The target is a RelE family toxin of a type II toxin-antitoxin system from Acetobacter.

Target sequence: MNLEKTYTLSFLDISAREFNKLDSQIKLQFLAKLEEILKDPYNAPRLRGGLKNCFKIKLRSAGYRLVYKVNETEIEVLVVAVGKRNNDDIYNTAKKRI

Starting nanobody, numbered sequentially along the chain: QVKLEESGGGLVQAGRSLRLSCAASEHTFDTYAVGWFRQAPGKERESVAVIGPYGLKTSYADSVKGRFTISRDNAKKTLYLQMNSLKPEDTAVYYCAASRRIYSKDPSWGQGTQVTVSS

Co-folded model of the target and the binder:
């Protein structure tokens, strides 16, 4: 039986700067998804490779992606990277940050 | 590294209200977890209330639930604490704190503002 956890949202310094630079409409779309993710952070596509316990959020119409990591010890959803999908390096960027 | 400045403290009778403010000097203030802590003489600093980035979560100490309300104005880069139904045991120096990660061991702290509640 899963206990319902209430996760906190956190940013790295660099992902905070990336997120802050987004247009307000893009931020609002991500924030809406993140609000739901904080209730159940495992209900999103899991990433593989060197991105252990990381997940992604896509904004399909806007062409943006966000990578977050779940830290069960701290009950934390940590935003690792944010960027447009046409910068296909977001996953390699995320690997360097964790 | 975030500069934080509290204001709004003072002497107030029990049962009355105060509103504390904390001004931040950081462009990315919205992405910080921010909160209010307090320290009474001879006691350790304790968490009072915390609000997450973009307001996405609030939490309160049991001793203040229903009486205190934390809020943030991200456009003004300001954190607030509305303190209603004040009690003498609320007497303390109140500090605001900001951190990228809520469980950081080294948040940025303000200088503190004294709140004294007389019976």
């Amino acid at each position: 039986m899963n206990l319902e956890k209430t996760y906190t949202l956190s940013f790295l310094d660099i992902s905070a700067r990336e997120f802050n630079k987004l247009d307000s409409q893009i931020k609002l779309q991500f924030l809406a998804k993140l609000e739901e993710i904080l209730k159940d952070p495992y209900n999103a596509p899991r990433l593989r490779g060197g991105l252990k316990n990381c997940f992604k959020i896509k904004l399909r119409s806007a062409g943006y992606r966000l990578v977050y990591k779940v830290n069960e010890t701290e009950i934390e959803v940590l935003v690792v990277a944010v960027g447009k999908r046409n910068n296909d390096d977001i996953y390699n960027t995320a690997k360097k940050r964790i | 590294q975030v500069k934080l400045e509290e204001s709004g403290g003072g002497l107030v009778q029990a049962g009355r209200s105060l509103r504390l403010s904390c001004a931040a000097s950081e462009h990315t203030f919205d992405t910080y977890a921010v909160g209010w802590f307090r320290q009474a003489p001879g006691k350790e600093r304790e968490s009072v209330a915390v609000i997450g980035p973009y307001g996405l979560k609030t939490s309160y100490a049991d001793s203040v639930k229903g009486r205190f309300t934390i809020s943030r104005d991200n456009a003004k880069k300001t954190l607030y604490l509305q303190m209603n139904s004040l009690k003498p045991e609320d007497t303390a120096v109140y500090y605001c704190a900001a951190s990228r990660r809520i469980y950081s061991k080294d948040p940025s702290w303000g200088q503190g503002t004294q709140v004294t509640v007389s019976s």

All structures and binding effects here were predicted by computation, and none is an experimental finding.

## Position 100

The first candidate carried Arg100→His in the binder's CDR3, and the predicted effect was positive. Arginine had formed a salt bridge with target Asp13 and packed against it and Ala16. Histidine hydrogen-bonded to Asp13 instead, kept the backbone pairing with target Phe11 and added packing on that residue, while binder Tyr54 lost touch with it. A compact polar ring may suit this spot, where an acid lies beside nonpolar groups. This candidate became the reference, the design to build on and compare against.

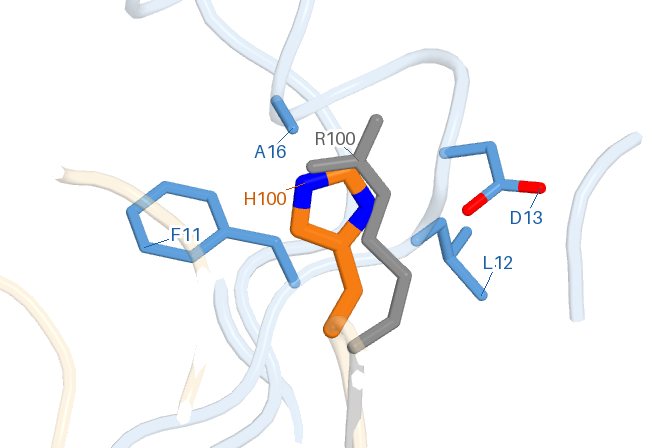
Arg100→His near target Phe11, Asp13 and Ala16, with the old side chain gray, the new one orange and target residues blue. Throughout, dashed lines are the polar contacts of just the one model drawn; the text counts only contacts that most of the models share.

## Position 54

With Tyr54→Leu in CDR2, the binder was predicted to bind more weakly. Tyrosine had rested on the target's helical residues Phe19 and Leu31. Leucine kept both and added target Leu9, and binder Leu56 also reached Leu31. Touching more residues did not help, perhaps because a flat ring fits this hydrophobic patch better than a branched chain.

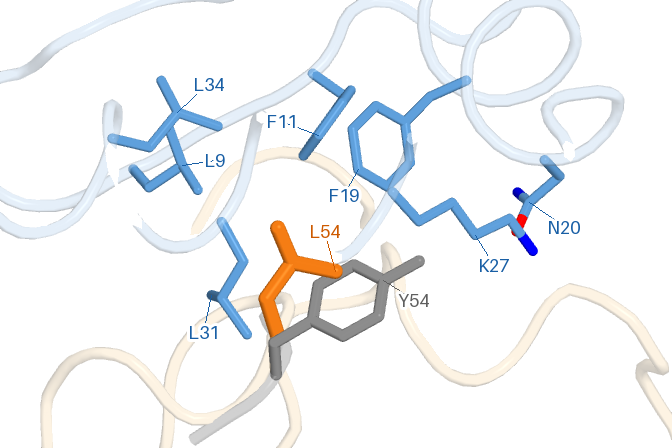
Tyr54→Leu among target Leu9, Phe19 and Leu31.

## Position 56

Leu56→Lys, also in CDR2, came out far behind in the prediction. Leucine had packed on target Glu35 and Leu38, whereas the lysine candidate could not be placed reliably on the target. Pairing lysine with a glutamate might look attractive, but this site probably needs nonpolar surface more than an opposite charge.

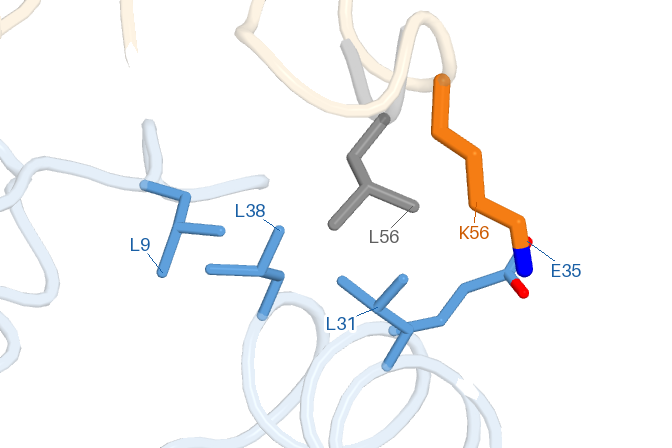
Leu56→Lys, laid onto the earlier design's pose, beside target Glu35 and Leu38.

## Position 101

Next came Arg101→Lys in CDR3, and predicted binding was greatly reduced. Arginine had lain against target Ser10 and Leu78 and formed a salt bridge with Glu76. Lysine only grazed Ser10 and Glu76, and new packing by binder Tyr54 and His100 did not compensate. The charge was the same, so arginine's longer reach and broad, flat tip probably mattered.

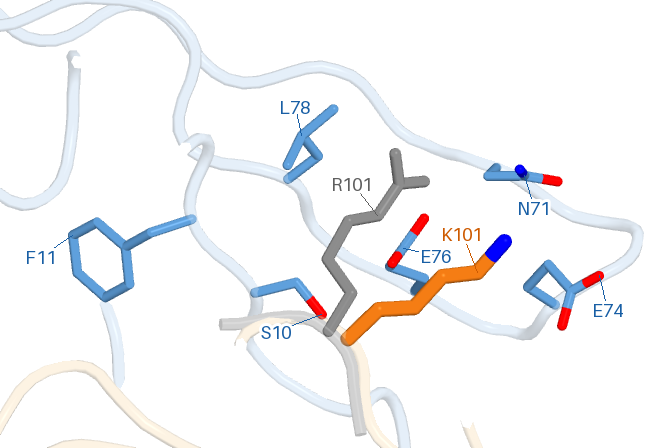
Arg101→Lys facing target Ser10, Glu76 and Leu78.

## Position 33

The swap Ala33→Asn in CDR1 was expected to make a stronger binder. Alanine had no lasting contact with the target, while asparagine hydrogen-bonded to the backbone of target Leu9. Binder Lys57 also gained a hydrogen bond to target Thr8, and binder Ile102 packed on target Glu76. An amide is a natural partner for the exposed backbone of a strand, and may have steadied the surrounding interface. The reference now carried Asn33 and His100.

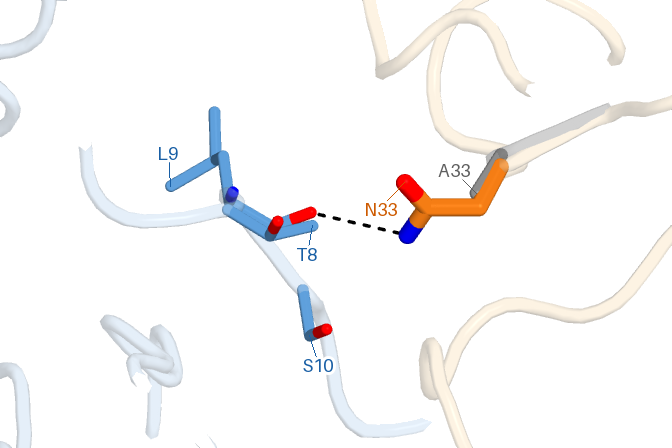
Ala33→Asn alongside target Thr8, Leu9 and Ser10.

## Position 31

For Thr31→Phe in CDR1, the predicted effect was strongly negative. Threonine had packed on target Phe11 and Ala16, and phenylalanine extended this to Phe19 and Asn20. But binder Thr28 came away from target Asn20, binder His100 left target Ala16, and binder Lys57 lost its bond to target Thr8. The ring was probably too bulky, making its contacts at its neighbours' expense.

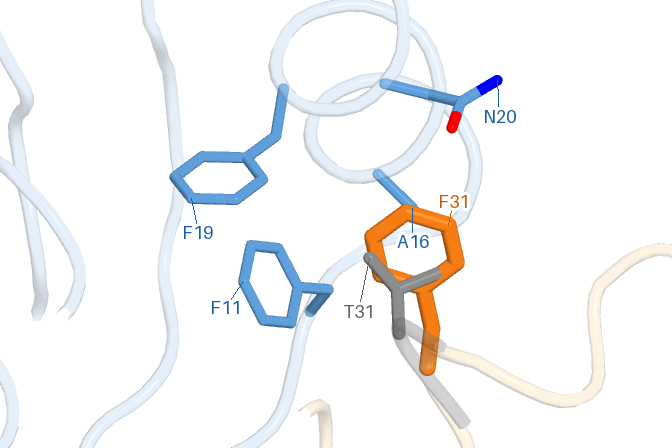
Thr31→Phe against target Phe11, Ala16, Phe19 and Asn20.

## Positions 54 and 57

The CDR2 pair Tyr54→Leu/Lys57→Arg came out behind in the prediction. Leucine kept tyrosine's contacts with target Phe19 and Leu31. Lysine had hydrogen-bonded to target Thr8 and the Thr6 backbone; arginine bonded instead to the backbone of target Tyr7 and Leu38, and packed on Thr6 and Leu38. Since Leu54 had already been unfavorable alone, it may account for the decline, and arginine's own effect remained unclear.

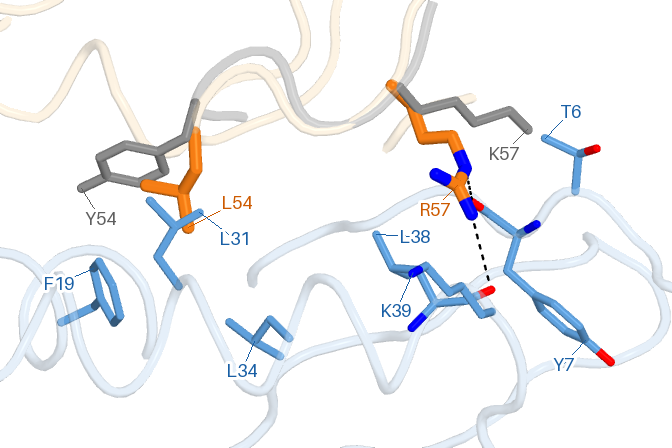
Tyr54→Leu/Lys57→Arg with target Thr6, Tyr7, Phe19, Leu31 and Leu38.

## Positions 31 and 53

A candidate with Thr31→Ser/Pro53→Val, spanning CDR1 and CDR2, was predicted to bind much more weakly. Serine kept threonine's contact with target Phe11 but lost Ala16. Valine packed on target Leu9 and Phe11 as proline had, yet the binder shifted on the target. Losing threonine's methyl group or fitting a branched side chain at 53 could have disturbed the seating, but neither swap was tested alone.

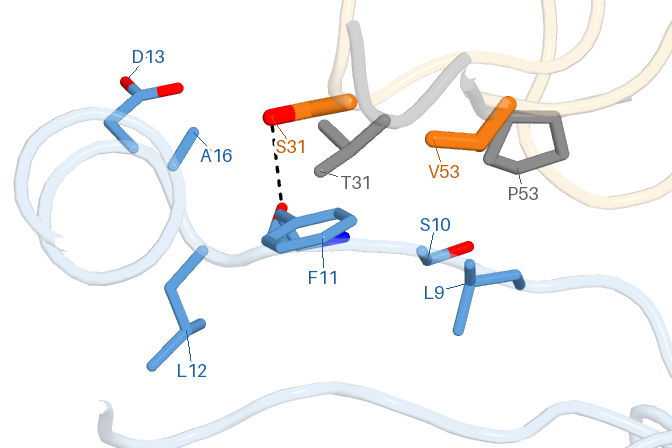
Thr31→Ser/Pro53→Val, with the old binder laid onto the new pose, near target Leu9, Phe11 and Ala16.

## Positions 31 and 56

Predicted binding was essentially unchanged by Thr31→Val/Leu56→Trp. Valine, close to threonine in size, stayed on target Phe11 and traded Ala16 for Phe19. Tryptophan kept target Glu35 and Leu38 and spread onto Leu9, Leu31 and Leu34. Meanwhile, binder Pro53 lost target Phe11 and binder Tyr54 lost target Phe19, so gains and losses may have cancelled. A large hydrophobic group at 56 was tolerated in this pairing, and the reference stayed.

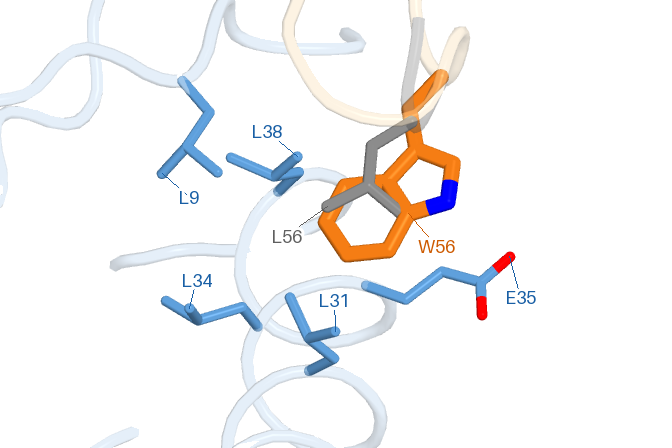
Leu56→Trp among target Leu9, Leu31, Leu34, Glu35 and Leu38.

## Position 33 again

Asn33→Ser was expected to give a far weaker binder. Asparagine had bonded to the backbone of target Leu9, and with serine no dependable binding arrangement emerged. Serine may be too short to make that bond. This cannot be the whole explanation, though, because the original alanine lacked the bond too and still allowed a defined complex.

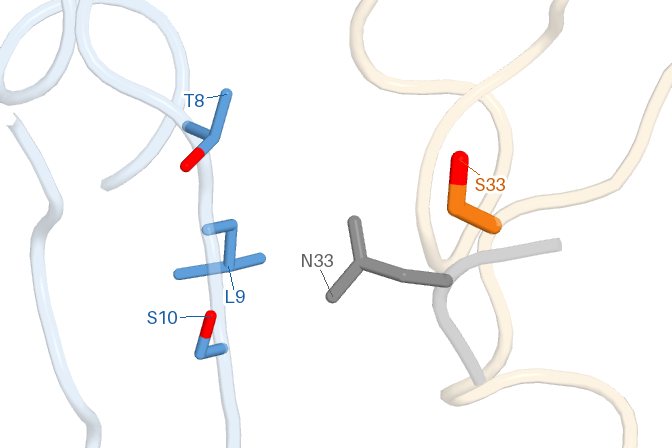
Asn33→Ser next to target Thr8, Leu9 and Ser10.

## Positions 53 and 54

Pro53→Ser/Tyr54→Phe finished about level with the reference in the prediction. Serine exchanged proline's packing on target Leu9 and Phe11 for a hydrogen bond to the Leu9 backbone. Phenylalanine kept target Phe19 and Leu31 and picked up Phe11. The new bond and ring contact may have offset the lost packing, but the pair was not adopted.

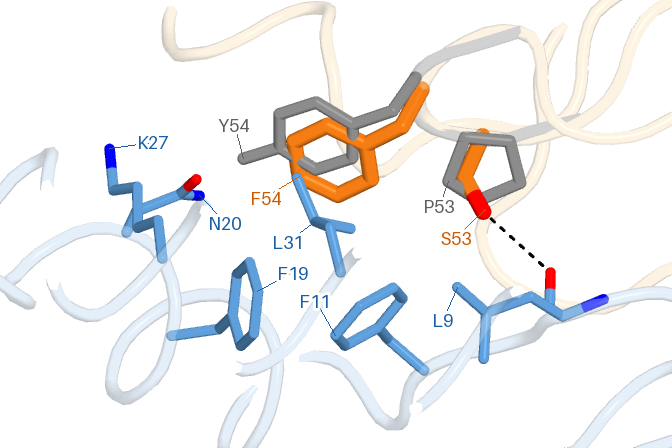
Pro53→Ser/Tyr54→Phe beside target Leu9, Phe11, Phe19 and Leu31.

## Position 54 again

With Tyr54→Thr, predicted binding was reduced. Threonine gave up target Phe19 and Leu31 and touched only Glu35. Binder Thr31 moved onto Phe19, but binder Pro53, Lys57 and Ile102 lost contact with target Phe11, Thr8 and Glu76, respectively. A small polar side chain apparently could not cover the patch the ring had occupied.

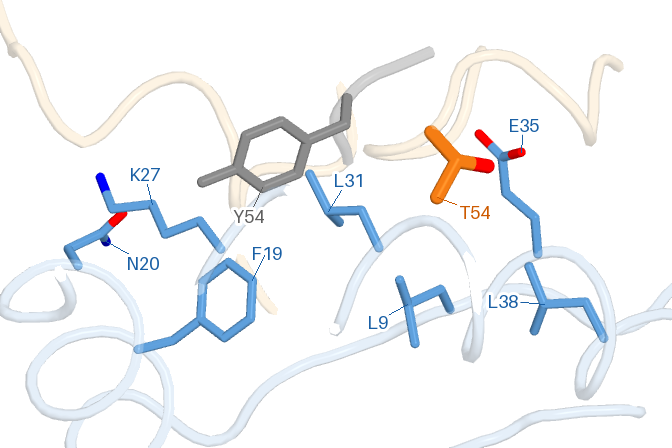
Tyr54→Thr near target Phe19, Leu31 and Glu35.

## The hydroxyl at position 54

Tyr54→Phe on its own had a roughly neutral predicted effect. The ring still packed on target Phe19 and Leu31 and added Phe11, suggesting that tyrosine's hydroxyl contributed little. The result also implied that Pro53→Ser had been close to neutral in the earlier pair. The reference kept tyrosine.

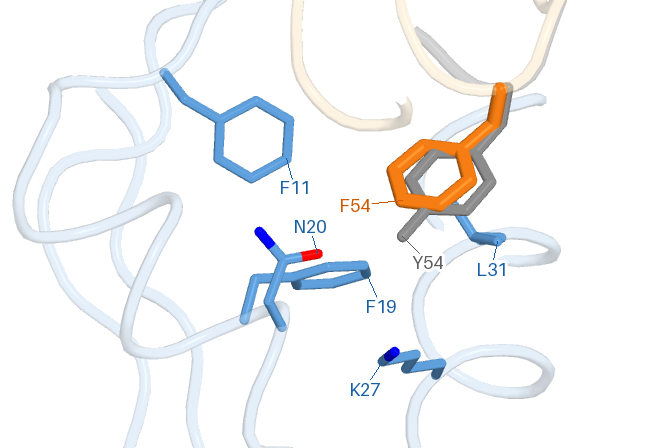
Tyr54→Phe against target Phe11, Phe19 and Leu31.

## Positions 33 and 102

Combining Asn33→Gly in CDR1 with Ile102→Ser in CDR3 gave a large drop in predicted binding. In the reference, asparagine bonded to the target's Leu9 backbone, while isoleucine packed on target Thr8 and Glu76 and used its own backbone to bond to Ser10. The candidate found no convincing placement. Losing the amide was a plausible cause, given the result for serine at 33, but the swap at 102 may have contributed.

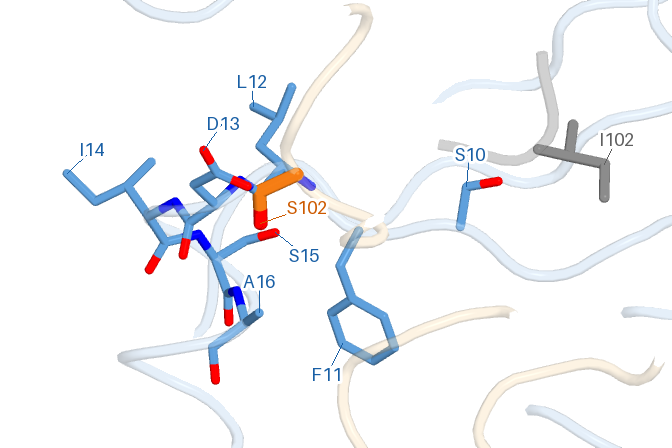
Ile102→Ser, laid onto the earlier design's pose, with target Ser10, Phe11, Leu12 and Asp13.

## Positions 100 and 103

His100→Arg/Tyr103→Asn in CDR3 left predicted binding about where it was. Arginine restored the salt bridge with target Asp13, but lost histidine's contacts with Phe11 and Ala16. Its backbone now bonded to target Ser10, while that of binder Ile102 no longer did. Asparagine kept tyrosine's packing on target Glu74 and added a hydrogen bond to it. Because histidine had beaten arginine earlier, Asn103 may have offset a loss at 100. Neither swap was carried forward from this candidate.

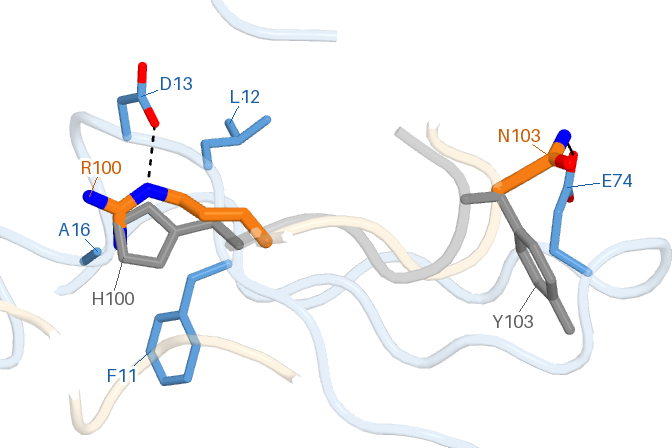
His100→Arg/Tyr103→Asn with target Phe11, Asp13, Ala16 and Glu74.

## Ring size at position 54

For Tyr54→Trp, the prediction showed no appreciable change in binding. Like phenylalanine, tryptophan retained target Phe19 and Leu31 and reached Phe11. All three aromatics thus performed similarly, while leucine and threonine trailed, suggesting that having a ring mattered more than its size. Tyrosine remained in the reference.

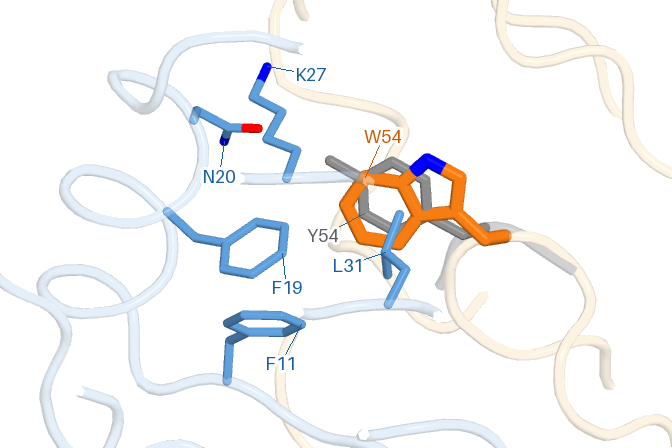
Tyr54→Trp beside target Phe11, Phe19 and Leu31.

## Positions 102 and 103

The CDR3 pair Ile102→Ala/Tyr103→Asn was predicted to bind more tightly. Alanine kept isoleucine's packing on target Thr8 and its backbone bond to Ser10, but lost Glu76. Asparagine only brushed target Glu74, where tyrosine had packed. These reduced contacts did not explain the gain. Smaller side chains may have let the loop settle more comfortably, though neither swap could be credited separately. This candidate became the reference.

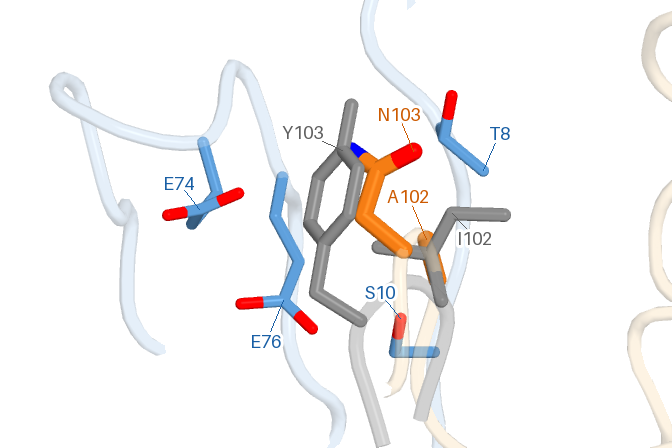
Ile102→Ala/Tyr103→Asn near target Thr8, Ser10, Glu74 and Glu76.

## The resulting design

That last candidate was the best overall. It carried Ala33→Asn/Arg100→His/Ile102→Ala/Tyr103→Asn and came out far ahead of the starting nanobody in the prediction, with a confidently modelled interface.

Final sequence: QVKLEESGGGLVQAGRSLRLSCAASEHTFDTYNVGWFRQAPGKERESVAVIGPYGLKTSYADSVKGRFTISRDNAKKTLYLQMNSLKPEDTAVYYCAASHRANSKDPSWGQGTQVTVSS

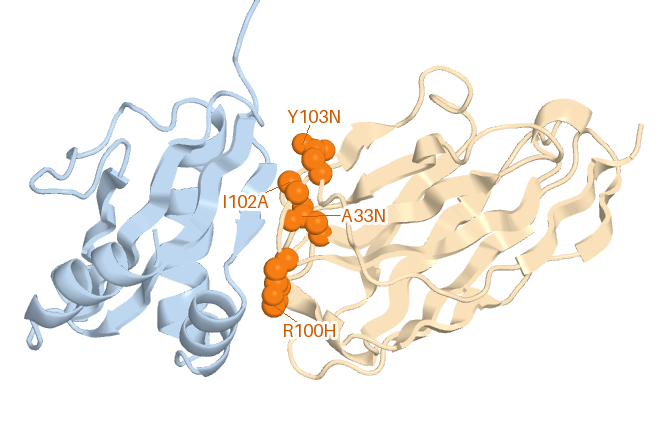
The whole final complex, with the target pale blue, the binder pale orange and side chains that differ from the start shown as orange spheres.

## What this target wants

Along the target's strand from Thr8 to Phe11, the predictions favor hydrogen bonds involving the backbone. Binder Asn33 reached the backbone of target Leu9, and the main chain at binder positions 100 and 102 bonded to target Phe11 and Ser10. Just before that strand, binder Lys57 held the backbone of target Thr6.

Near the target's acidic residues, shape appears to matter as well as charge. The predictions favor histidine at binder position 100, beside target Asp13, and arginine at 101, bridging to target Glu76. They also favor the smaller Ala102 and Asn103, taken as a pair.

On the target's helices, they favor an aromatic ring at binder position 54, against target Phe19 and Leu31, and a hydrophobic side chain at 56, against target Glu35 and Leu38. Position 31 seems to need something threonine-sized next to target Phe11 and Ala16, while proline, or serine alongside Phe54, served at 53.

The predictions argue against lysine at binder positions 56 or 101, phenylalanine at 31, serine at 33, and leucine or threonine at 54, as well as the pairs Ser31/Val53 and Gly33/Ser102. Throughout, they favor side chains that fit their own site without displacing their neighbours over those that simply touch more of the target.